Design review of a nanobody against a YlbF family regulator

The target was a YlbF family regulator from Clostridiaceae.

Target sequence: MSVQQTARALVRDIKSTKEFAELKRAKADIEKYKDLKEEIERFQRKQMEIFSGNRSKRESERLAAQLDQEFKSFSRNPQVNRFIRAGKNFNNMMSKLYKEINNQLDSELK

Starting nanobody, numbered sequentially along the chain: QVQLQESGGGLVQAGGSLRLSCAASGTIFSSDMYGWYRQAPGKEREFVATISGSGSTKYADSVKGRFTISRDNAKNTVYLQMNSLKPEDTAVYYCAVAKRSPYSIGKNETYWGQGTQVTVSS

All structures and binding outcomes here came from computational prediction, and none was measured.

Trial 1 made two swaps in the binder's CDR3 loop. With Y103F and I105S in place, predicted binding was far weaker than for the starting sequence, which remained the parent. Tyr103 had rested against target Leu23 and Phe90, and Ile105 against target Gln44 and Ile84. The variant could not be placed reliably. Losing isoleucine's hydrophobic bulk was a plausible cause, but the swaps were not separated.

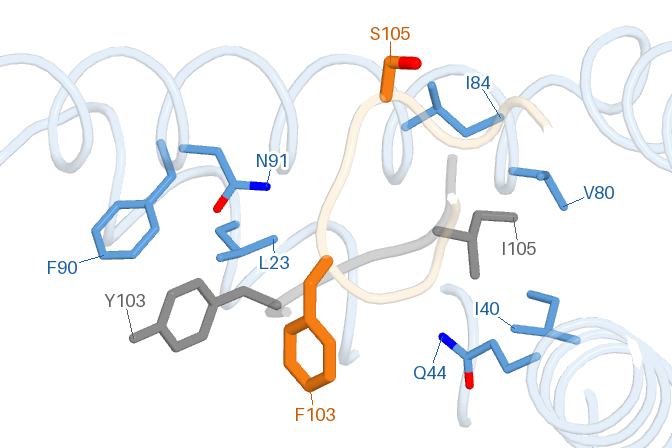
Y103F and I105S laid onto the earlier pose, with old side chains gray, new ones orange, and target residues including Leu23, Ile84 and Phe90 blue. Only one of the repeated predictions is pictured each time, with dashes for its possible hydrogen bonds; the discussion ignores those that don't recur across predictions.

In trial 2, predicted binding with Y103R improved. Arginine only grazed target Leu23, Phe83 and Phe90, but binder Ser101 gained a hydrogen bond to target Asn91, binder Pro102 settled against the same residue, and binder Phe47 met target Gly53. The benefit may therefore have come from how the neighboring loop sat once the rigid ring was gone. Y103R joined the parent sequence.

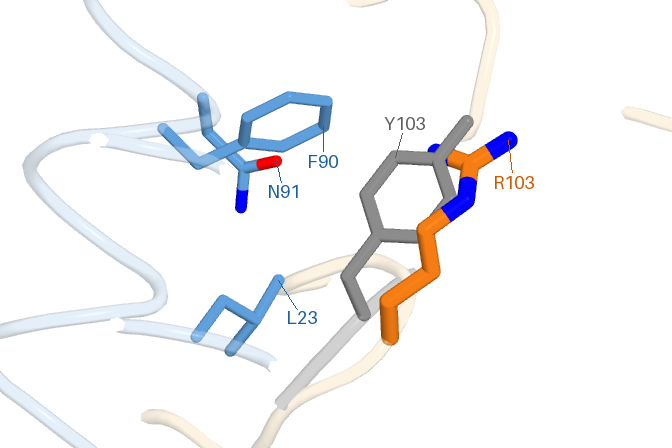
Y103R beside target Leu23, Phe90 and Asn91.

In trial 3, the binder bearing R100I was predicted to underperform the parent sequence. Arg100 in CDR3 had lain against target Gln47, whereas isoleucine met target Ile40 and Phe71 in a different binding pose. The new hydrophobic side chain may have favored an arrangement that fitted less well overall.

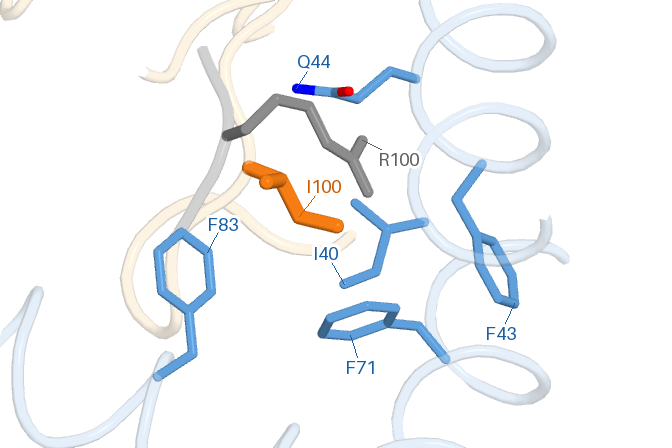
R100I near target Ile40 and Phe71, with the old binder laid onto the new pose.

In trial 4, the CDR3 swaps I105P and T110V sharply reduced predicted affinity. Pro105 kept isoleucine's contacts with target Ile40, Phe74, Phe83 and Ile84 but lost Gln44, while Val110 met target Phe51 as threonine had. Binder Ser104 and Lys58 lost hydrogen bonds to the target backbone at Phe83 and Ser52, respectively, and binder Glu44 left target Ser56. Proline's restricted backbone may have distorted the loop, though valine could have contributed.

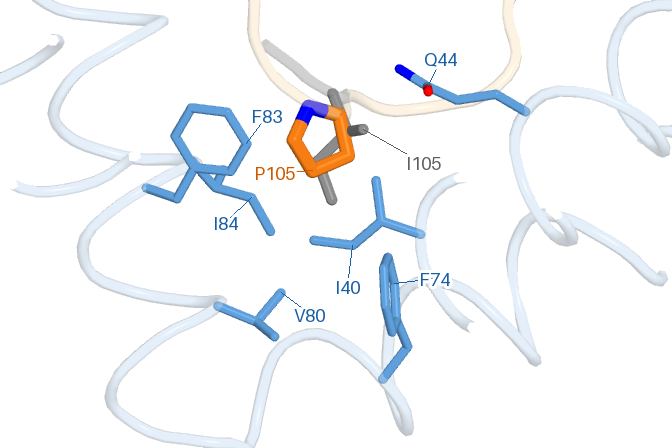
I105P among target Ile40, Gln44, Phe74, Phe83 and Ile84.

Trial 5 examined G35L, which greatly diminished modelled binding. Gly35 in CDR1 had only brushed target Phe51, and the leucine variant had no dependable pose. Several binder residues already surrounded that ring, so there was probably little room for another side chain.

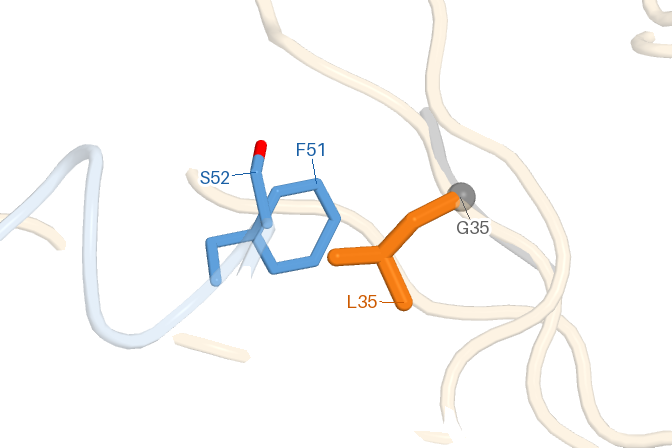
G35L laid onto the earlier pose, beside target Phe51 and Ser52.

In trial 6, R103Y with S104T amounted to a predicted downgrade. Tyr103 recovered its packing with target Leu23 and Phe90. Thr104 kept serine's hydrogen bond to the backbone of target Phe83 and reached target Gly87, but lost a backbone hydrogen bond to target Gln44. The bond between binder Ser101 and target Asn91 also disappeared, consistent with undoing trial 2, so threonine's own effect remained uncertain.

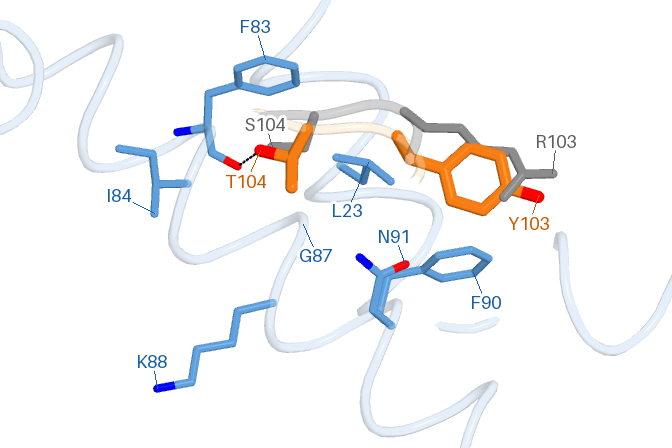
R103Y and S104T near target Leu23, Phe83, Gly87 and Phe90.

With the CDR3 swaps A98L and K107V in place in trial 7, computed binding was far weaker than for the parent sequence. Ala98 had touched target Phe51, and Lys107 had lain against target Phe71. No trustworthy pose emerged, so the contacts could not show which swap mattered.

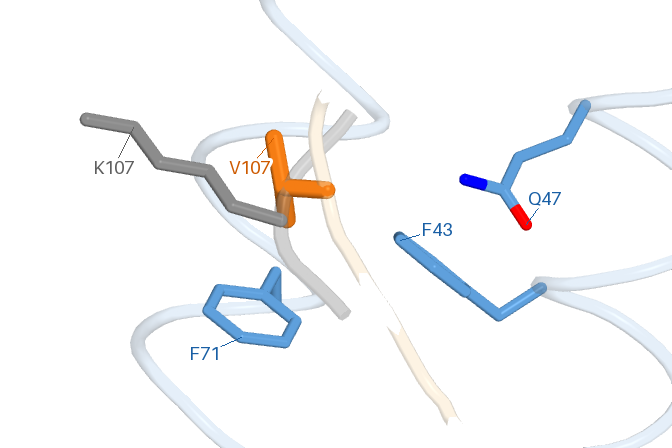
K107V near target Phe43, Gln47 and Phe71.

In trial 8, predicted binding with K107V alone worsened greatly, again without a reliable pose. This swap was thus enough to cause a loss like that in trial 7. Lysine's long carbon chain can lie along an aromatic ring such as target Phe71, which short, branched valine may have been unable to do.

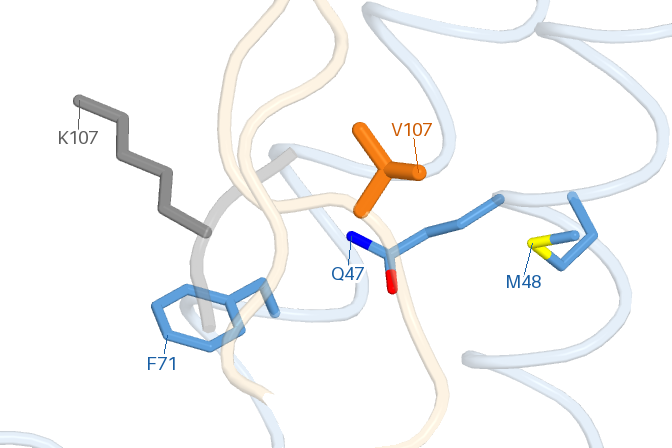
K107V laid onto the earlier pose, near target Gln47, Met48 and Phe71.

In trial 9, the binder bearing M33V and G106V fell far short of the parent sequence in the predictions. Val33 in CDR1 kept methionine's contacts with target Met48 and Phe51, and Val106 in CDR3 kept glycine's backbone hydrogen bond to target Gln47. However, binder Ser101 and Pro102 lost target Asn91, and binder Ile105 lost target Phe74. These losses suggested that the loop needed glycine's flexibility, although neither swap was isolated.

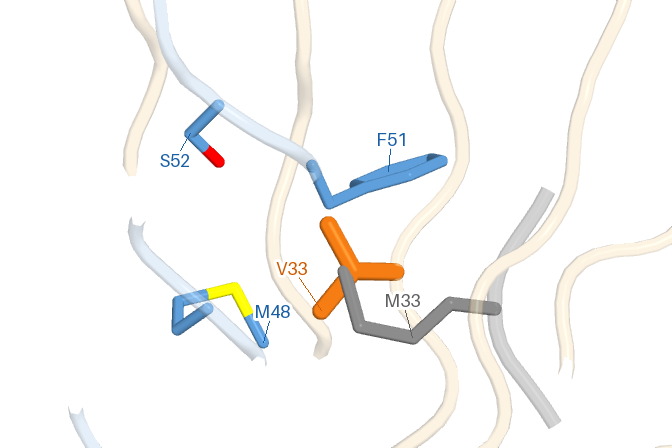
M33V beside target Met48, Phe51 and Ser52.

In trial 10, the N108H swap strongly reduced predicted affinity. Asn108 in CDR3 had sat against target Gln47 and Leu67, while histidine met target Gln44 in an altered pose. The larger ring may not have fitted the original site.

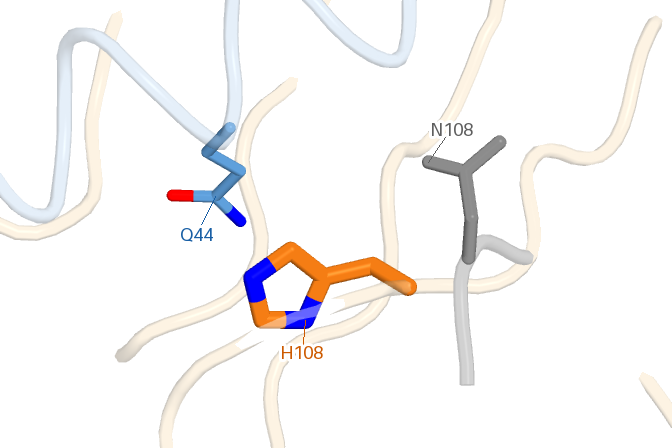
N108H near target Gln44, with the old binder laid onto the new pose.

Trial 11 examined S30D with M33S in CDR1, and modelled binding was greatly diminished. Ser30 had made no consistent contact, whereas Met33 had covered target Met48 and Phe51. The variant could not be positioned with confidence. Serine may have left that hydrophobic patch poorly covered, though the added charge could also have mattered.

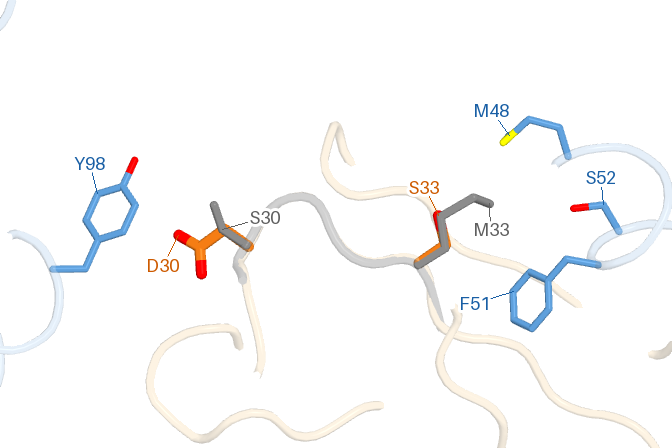
S30D and M33S laid onto the earlier pose, with target Met48, Phe51 and Tyr98.

In trial 12, M33E with G35S was a large predicted downgrade. Both CDR1 positions had bordered target Phe51, and no convincing complex was obtained. Burying a charge and a hydroxyl beside that ring would probably have been costly, since both groups interact well with water.

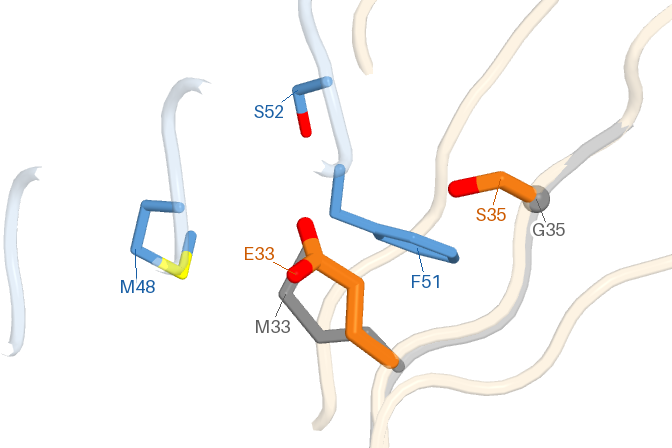
M33E and G35S laid onto the earlier pose, beside target Met48, Phe51 and Ser52.

With G106F in place in trial 13, predicted binding was far weaker than for the parent sequence. Gly106 had hydrogen-bonded through its backbone to target Gln47, and the variant's pose was unresolved. Together with trial 9, this suggested that this part of CDR3 needed glycine's small size or backbone freedom.

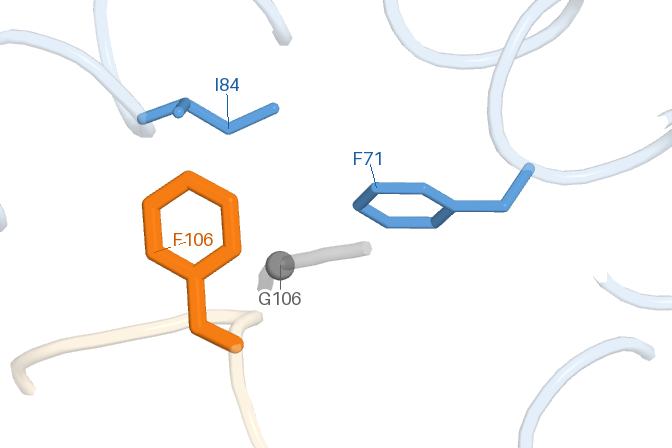
G106F near target Phe71 and Ile84.

In trial 14, predicted binding with M33V and A98L improved. Val33 retained target Met48 and Phe51, while Leu98 reached target Gln47, Met48 and Phe51, where alanine had met only Phe51. The wider hydrophobic packing apparently outweighed lost contacts, including the bond from binder Gly106 to target Gln47. A smaller residue at 33 may have complemented a larger one at 98, but neither was tested alone. Each had earlier appeared in a losing pair, and both now joined Y103R in the parent sequence.

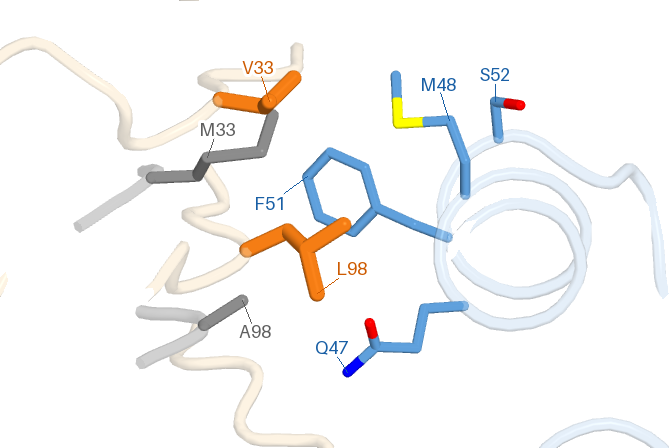
M33V and A98L beside target Gln47, Met48 and Phe51.

In trial 15, the binder bearing L98M and R100K was predicted to underperform the new parent sequence by a wide margin. Met98 kept leucine's partners, while Lys100 skimmed only target Met48, where arginine had also brushed Gln44 and Gln47. Binder Ser101 and Pro102 lost target Asn91, and binder Arg45 came against the likewise positive target Lys57. These indirect changes may explain why two conservative swaps cost so much.

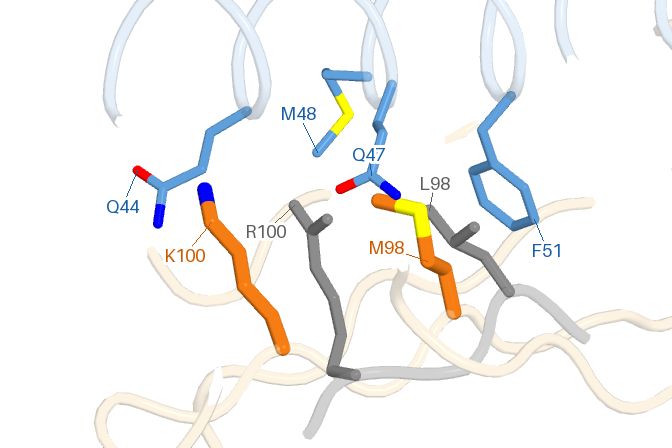
L98M and R100K near target Gln44, Gln47, Met48 and Phe51.

In trial 16, the V33M and N108G swaps reduced predicted affinity. Met33 met target Met48 and Phe51 as valine had. Gly108 traded asparagine's packing with target Leu67 for a backbone hydrogen bond to target Gln47. Binder Thr50 and Lys58 gained hydrogen bonds to target Ser52, but binder Ser101 and Pro102 lost theirs to target Asn91, apparently a poor exchange.

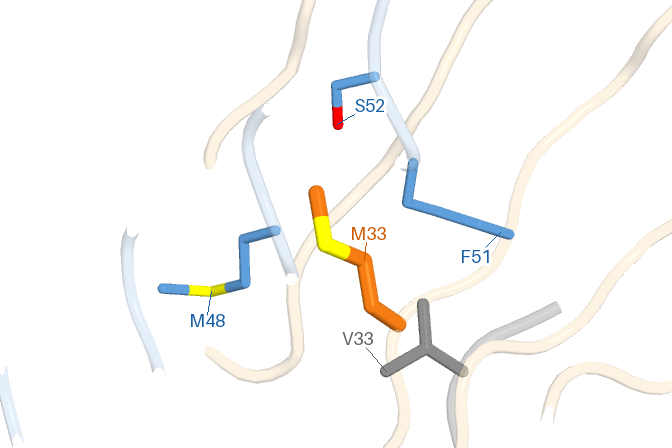
V33M beside target Met48, Phe51 and Ser52.

Trial 17 examined G35F with S101I, which greatly diminished computed binding. Phe35 pressed against target Phe51, which glycine had only grazed, but binder Val33, Thr50 and Ala96 all lost that ring, suggesting crowding. Ile101, lacking serine's hydroxyl, replaced the hydrogen bond to target Asn91 with a faint contact. Either change could have been costly, and neither was kept.

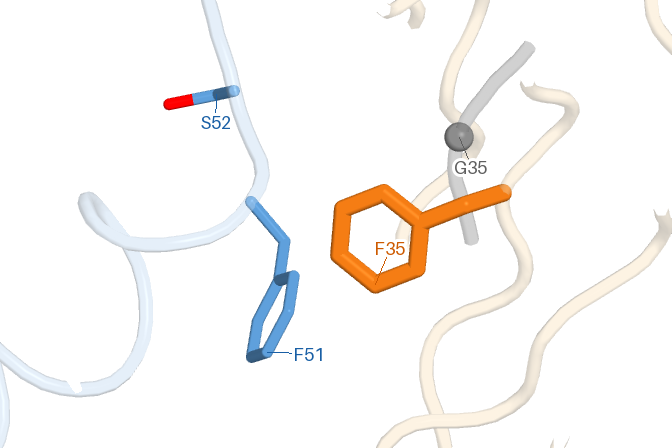
G35F beside target Phe51 and Ser52.

The best design came from trial 14 and carried M33V, A98L and Y103R. It was predicted to bind far better than the starting nanobody, with moderate confidence in its modelled interface.

Final sequence: QVQLQESGGGLVQAGGSLRLSCAASGTIFSSDVYGWYRQAPGKEREFVATISGSGSTKYADSVKGRFTISRDNAKNTVYLQMNSLKPEDTAVYYCAVLKRSPRSIGKNETYWGQGTQVTVSS

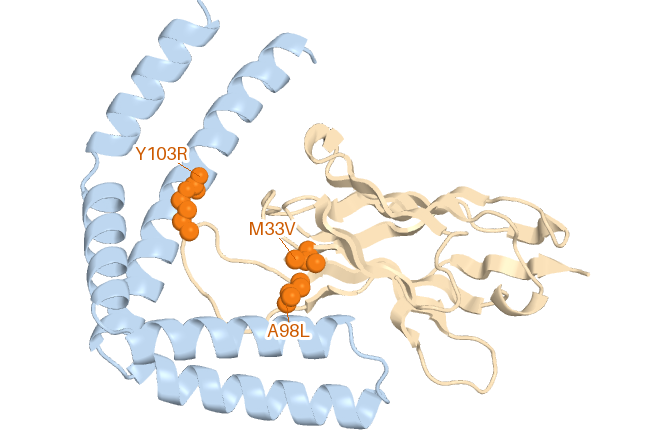
The final complex, with the target pale blue, the binder pale orange, and the side chains from M33V, A98L and Y103R as orange spheres.

The predictions favored a snug, largely hydrophobic enclosure for target Phe51, formed by binder Val33, Tyr37, Thr50, Ala96, Leu98 and Thr110. Valine at 33 paired with leucine at 98 did best, also covering target Met48, with glycine retained at binder position 35. Nearby, framework Phe47 and Glu44 met the target loop at Asn54 and Ser56.

Along CDR3, the predictions favored Ser101 and Pro102 hydrogen-bonding to target Asn91, arginine over tyrosine at 103 beside target Phe90, and Ser104 bonding to the backbone of target Phe83. They also favored hydrophobic Ile105 among target Ile40, Phe74, Phe83 and Ile84, followed in the binder by flexible Gly106, long Lys107 against target Phe71, and compact Asn108 against target Leu67.

They disfavored bulk at binder positions 35 and 106, isoleucine at 100, valine at 107 and histidine at 108. Polar residues at 33 and serine or proline at 105 also fared poorly, though only tested in pairs. Several weaker variants kept their local contacts while losing hydrogen bonds to target Asn91, so the predictions favored swaps that left the rest of CDR3 seated on the target.